The binder, a nanobody, covers a largely hydrophobic face of β-strands and its flanking loops on the ParE toxin of an Actinomycetes type II toxin-antitoxin system, parDE.

Target sequence: MYDVTTDQQAHAQLDALPAEALGYLAEARAVLEVAPWNGEPINTGYPDAPVRTLLFGAHGEGMVVYLILEDRRQVDLLKILWLS

Starting nanobody: EVQLVESGGGLVQPGGSLRLSCAASGRTDNIFFKAWYRQAPGKGRELVAGISITGLLKYADSVKGRFTISRDNAKNTLYLQMNSLRPEDTAVYYCVAVSWEFRGGDEHNIEVDVYWGQGTLVTVSS

Predicted starting complex, target first:
């Protein structure tokens, strides 16, 4: 399993989430702990690039942009967006 | 920076069809996600349909089989074909684009920005 951490740059975004988003973010973190490579690449020129994205929320309201550090079995959340 | 302008909304009877367009101008080479979101009166915004940079499609369950997202990259235009419209599809529909930019250094140094159009109203009513 991967260790999911929140990079310092995303702390303000995490703190700004409404309460309902936190539950959905927890579900997204569980997905990333198991299968972080299943997210969408950010750039098709580098489909194996470790910067990836995942939608969350019951209605696709949220997006995480994250970095996979495979050598450490770690996922860093870089951006957390609530599109509402 | 990208600007998004939606068009194609209007009043239609249940069972009818509409095609929405979203014209993008400005910088478009760093967009990794494009989508239609909608906001019904008294509700939050929700994803209707999205298309990733790899062409992977996502639809809300409520619109699967009725709505089709597509794009014309030569025209920088995103489309939403809406068929079999229902009163519950009544909403303001927004075009959304999400951009990325590496700021240099390592892969942690990334900016992500979200751009919204002004919206186009779709009303489905008898």

All structures and effects on binding are computed rather than measured. Numbering is sequential along each chain, with no antibody scheme, and residues belong to the binder unless labelled as the target's.

At the start, F32 and F33 of CDR1 rest on the strands around target M63, and CDR2 meets the target loop from E40 to T44. CDR3 reaches from that loop across target V51, V65, L67 and L78 to L83.

Relative to the starting design, I110F/V112Y is predicted to strongly disfavor complex formation. Both CDR3 side chains change partners: position 110 leaves target L78 for I42, V65 and K79, while position 112 trades target V65 for L81. Two rings may be too bulky where branched aliphatic residues lay against the strands.

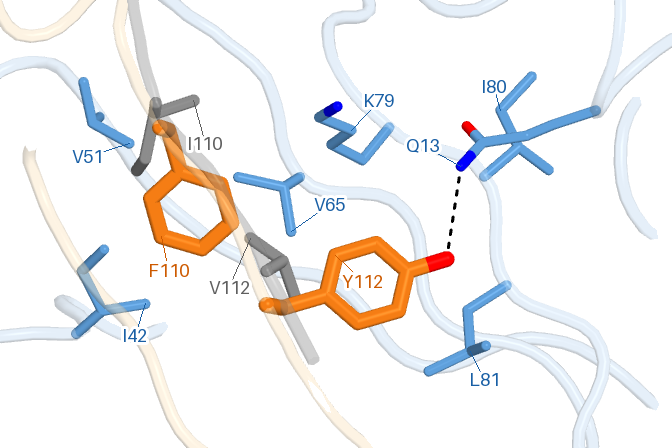
I110F/V112Y near target I42, V65, K79 and L81, with old side chains gray, new ones orange and target residues blue. Here and below, any dashes link polar atoms that lie close in one sampled model; the discussion ignores those that don't recur across predictions.

With H108D/V114L, predicted binding gets worse. In CDR3, D108 keeps the backbone hydrogen bond to target Q9 but loses histidine's contact with target L78 and its hydrogen bond to target D76, which a carboxylate could repel. L114 adds target L81, although its own effect cannot be separated.

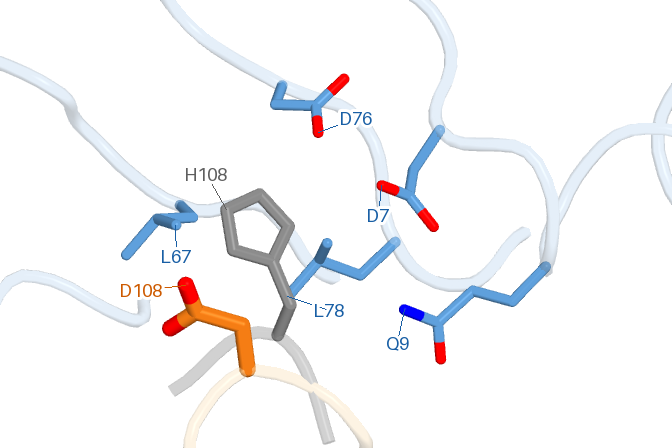
H108D near target Q9, L67, D76 and L78.

The F32L/V112Y variant is expected to bind less well. The smaller L32 retains target I42 and M63 but no longer reaches T53, and Y112 again leaves target V65. A new salt bridge between E111 and target K79 apparently does not compensate.

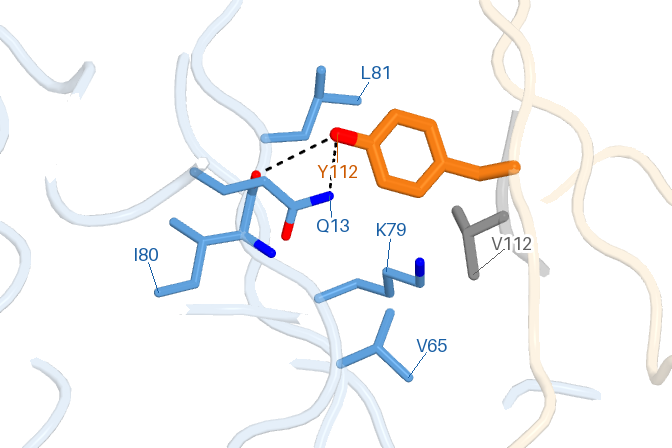
V112Y near target V65, K79 and L81.

Modelled binding with V112Y alone worsens. Tyrosine touches target V65 and K79 just as valine does, so its partners do not explain the loss. A compact side chain may simply fit better against these strands.

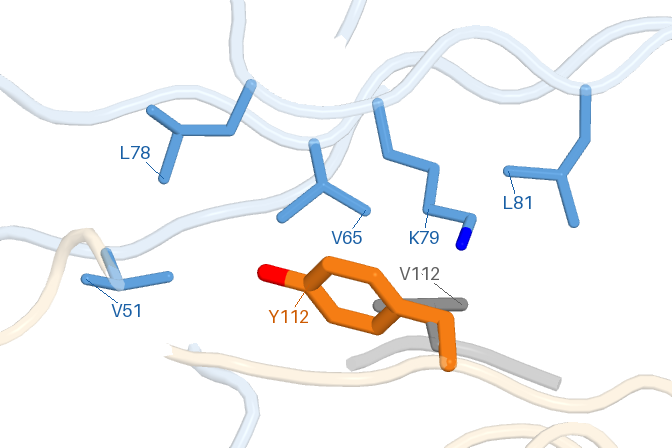
V112Y near target V65, L78 and K79.

Relative to the running best, T54Y is predicted to leave complex formation about the same. In CDR2, tyrosine gives up threonine's hydrogen bond to target E40 and bonds to the backbone of target N43, G45 and Y46. The exchange may be roughly even, and T54 stays.

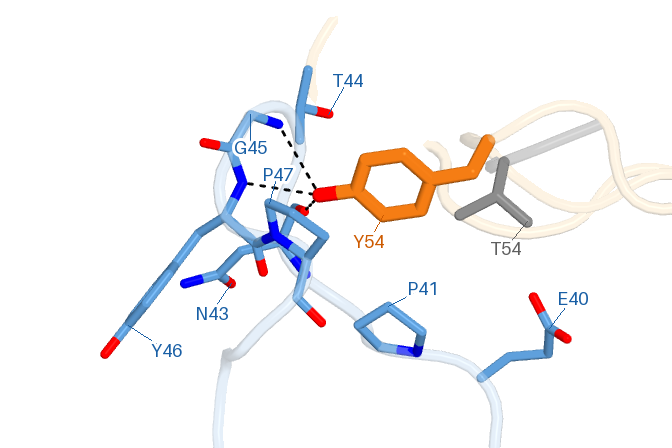
T54Y beside the target loop from E40 to P47.

With V112W, computed binding gets far worse. Tryptophan still contacts target V65 and K79, but nearby I110 loses target L78. As with tyrosine, the likely problem is bulk, here enough to disturb neighboring CDR3 packing.

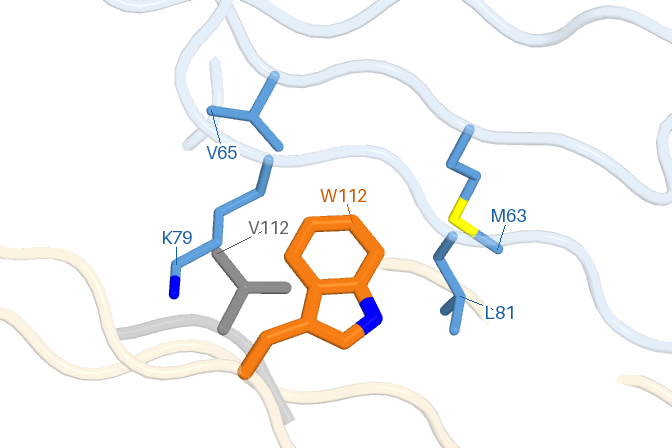
V112W near target M63, V65, K79 and L81.

The L56F variant is predicted to bind better and becomes the running best. Both residues lie against target E40, but the flat ring may cover its aliphatic stem more effectively. Elsewhere in CDR2, I53 gains target I42 and K58 loses target L55, so the benefit could also be indirect.

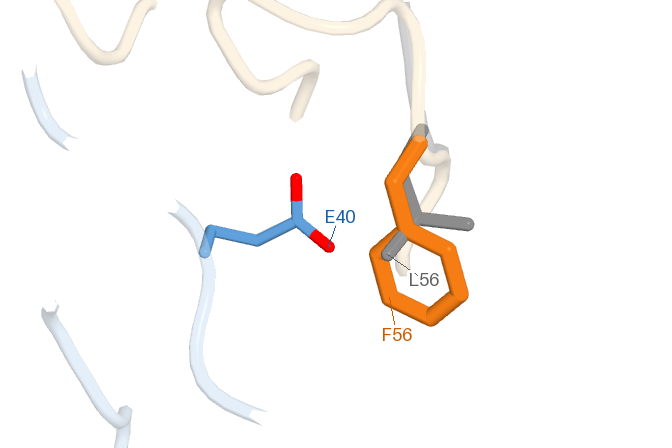
L56F beside target E40.

Predicted binding with I110V holds. Valine preserves the contact with target L78 and a backbone hydrogen bond to target K79, suggesting that isoleucine's extra carbon is dispensable. The running best keeps I110.

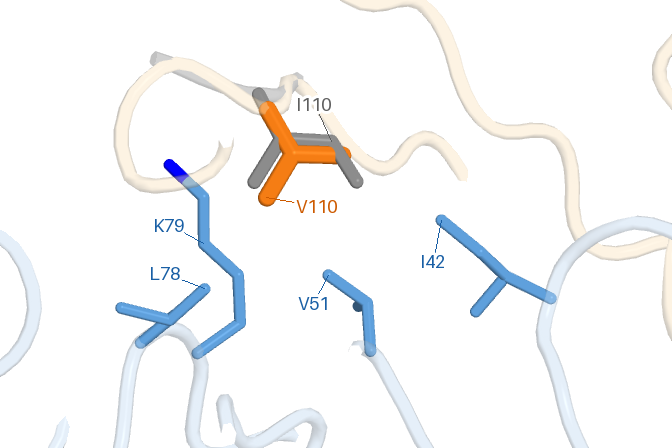
I110V near target L78 and K79.

Relative to the running best, F32M/T54H is computed to disfavor complex formation. M32 loses target M63, while H54 exchanges the hydrogen bond to target E40 for bonds to the backbone of target N43 and G45. Since tyrosine makes a similar exchange without penalty, loss of the F32 ring is the likelier cause, though neither mutation is tested alone.

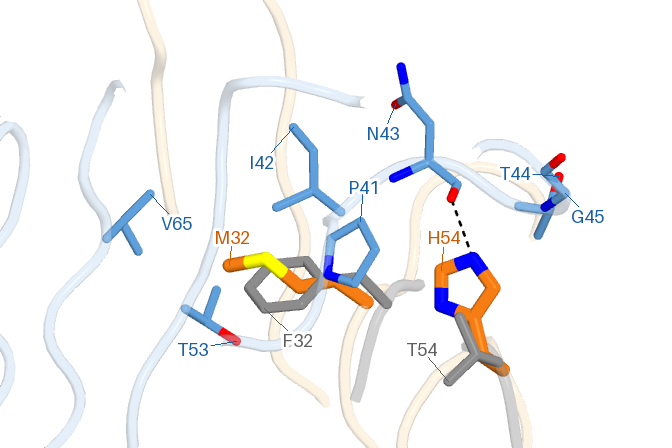
F32M/T54H near target P41, I42, N43, G45 and T53.

With F33W/W100Y, modelled binding gets better, and both mutations are carried forward. W33 presents a larger ring to the same hydrophobic pair, target L55 and M63. In CDR3, Y100 stays against target I42 and N43, with a hydrogen bond to N43 replacing one to the I42 backbone. Either change, or both, could supply the gain.

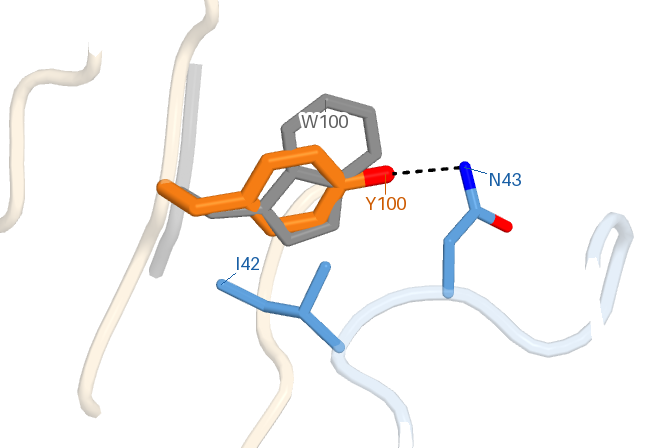
W100Y beside target I42 and N43.

The I53V variant is expected to bind about as well as the running best and is not retained. The shorter CDR2 side chain still reaches target N43 and T44, consistent with the unchanged outcome.

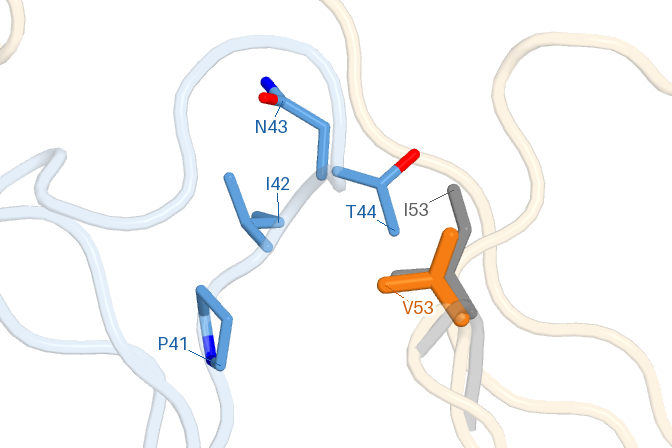
I53V near target N43 and T44.

Computed binding with S52K/I110N worsens. In CDR2, K52 still lies against target E40 but hydrogen bonds to target T53 instead of E40. The polar N110 leaves target L78 and only brushes target Q9 and K79. Losing the hydrophobic contact that both isoleucine and valine supply is a plausible cause, although the lysine may also contribute.

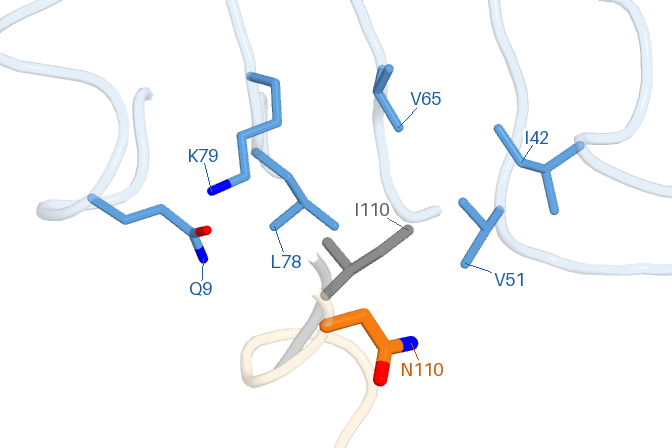
I110N near target Q9, L78 and K79.

Relative to the running best, T54V is predicted to leave complex formation essentially unaffected. Valine only grazes target E40 and P41, and the hydrogen bonds from both T54 and S52 to target E40 disappear. These bonds therefore seem to contribute little, perhaps because water can replace them. T54 remains.

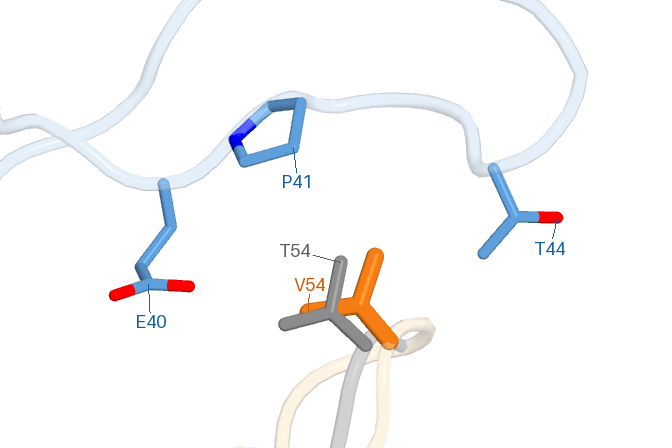
T54V near target E40, P41 and T44.

With I53N, modelled binding stays about where it was, and the mutation is not kept. Asparagine still touches target T44 and replaces the contact with target N43 by a hydrogen bond to the backbone of target I42. This stretch of loop appears to accept a polar neighbor as readily as a nonpolar one.

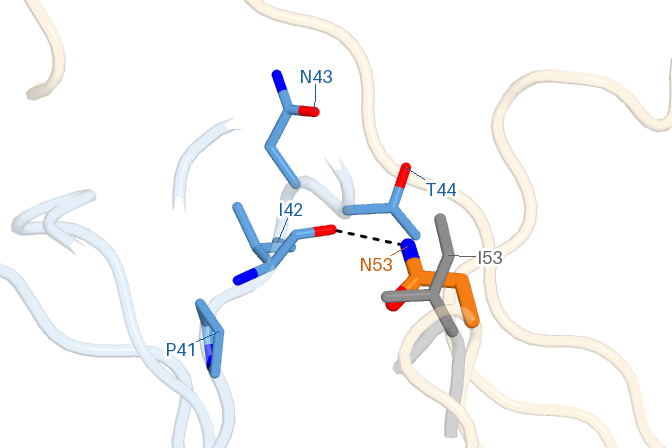
I53N near target I42, N43 and T44.

The I53A variant is expected to bind about the same. Alanine loses target N43 and scarcely reaches target T44. Together with the valine and asparagine results, this suggests that the side chain at position 53 adds little to the interface. The running best keeps I53.

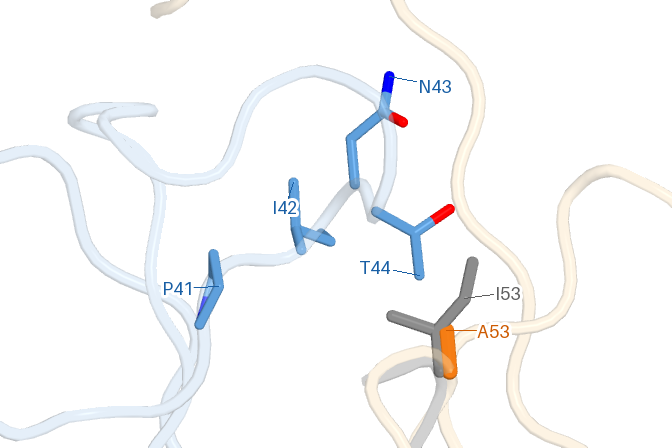
I53A beside the target loop from P41 to T44.

Predicted binding with S52F improves, and the mutation is retained. Phenylalanine gives up serine's hydrogen bond to target E40 but stays against that residue and extends to T53 and L55 on the target's strand. The ring probably buries nonpolar surface that serine cannot reach and that a charged lysine would suit less well. In addition, F32 gains target V65 and I53 regains target I42.

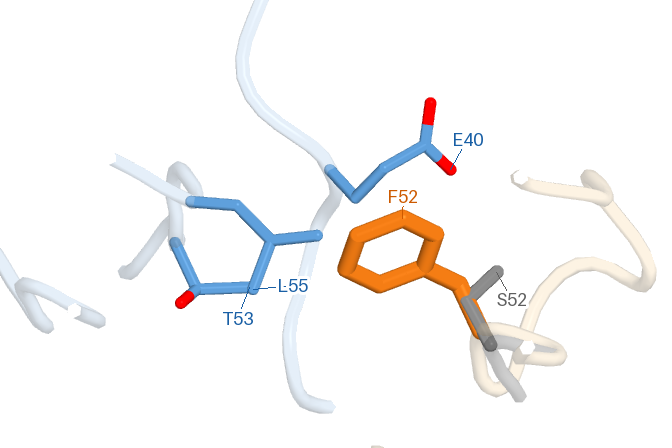
S52F near target E40, T53 and L55.

The best design overall carries F33W/S52F/L56F/W100Y. It is predicted to bind far better than the starting nanobody, and its interface is modelled with confidence.

Final nanobody: EVQLVESGGGLVQPGGSLRLSCAASGRTDNIFWKAWYRQAPGKGRELVAGIFITGFLKYADSVKGRFTISRDNAKNTLYLQMNSLRPEDTAVYYCVAVSYEFRGGDEHNIEVDVYWGQGTLVTVSS

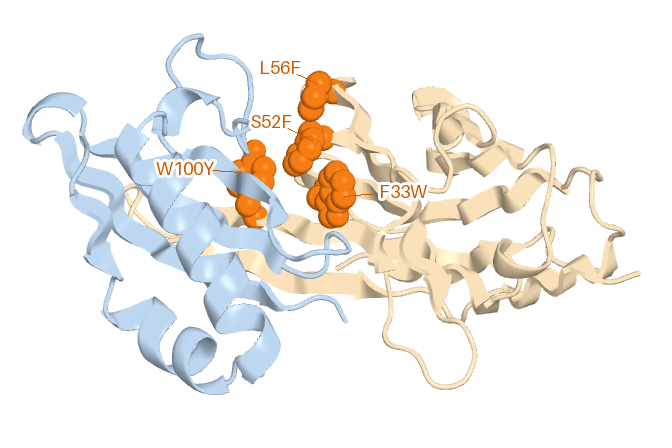
The final complex, with the target pale blue, the binder pale orange and the side chains of F33W/S52F/L56F/W100Y as orange spheres.

Against this target, the predictions favor aromatic side chains in CDR1 and CDR2. F32, W33 and F52 together cover target I42, T53, L55, M63 and V65, while F56 lies on target E40. In CDR3, Y100 meets target I42 and N43, although its contribution is not separated from that of W33. Positions 53 and 54 tolerate varied size and polarity, and covering target E40 seems to matter more than hydrogen bonding to it.

Farther along CDR3, the predictions favor compact, branched hydrophobic residues: isoleucine or valine at 110 against target L78, and valine at 112 beside target K79. Histidine at 108 suits target L67, D76 and L78. The clearest thing to avoid is a large ring at 112. On the weaker evidence of paired mutations, the predictions also argue against replacing the F32 ring with leucine or methionine, placing an acid at 108 near target D76, and putting a polar or aromatic residue at 110.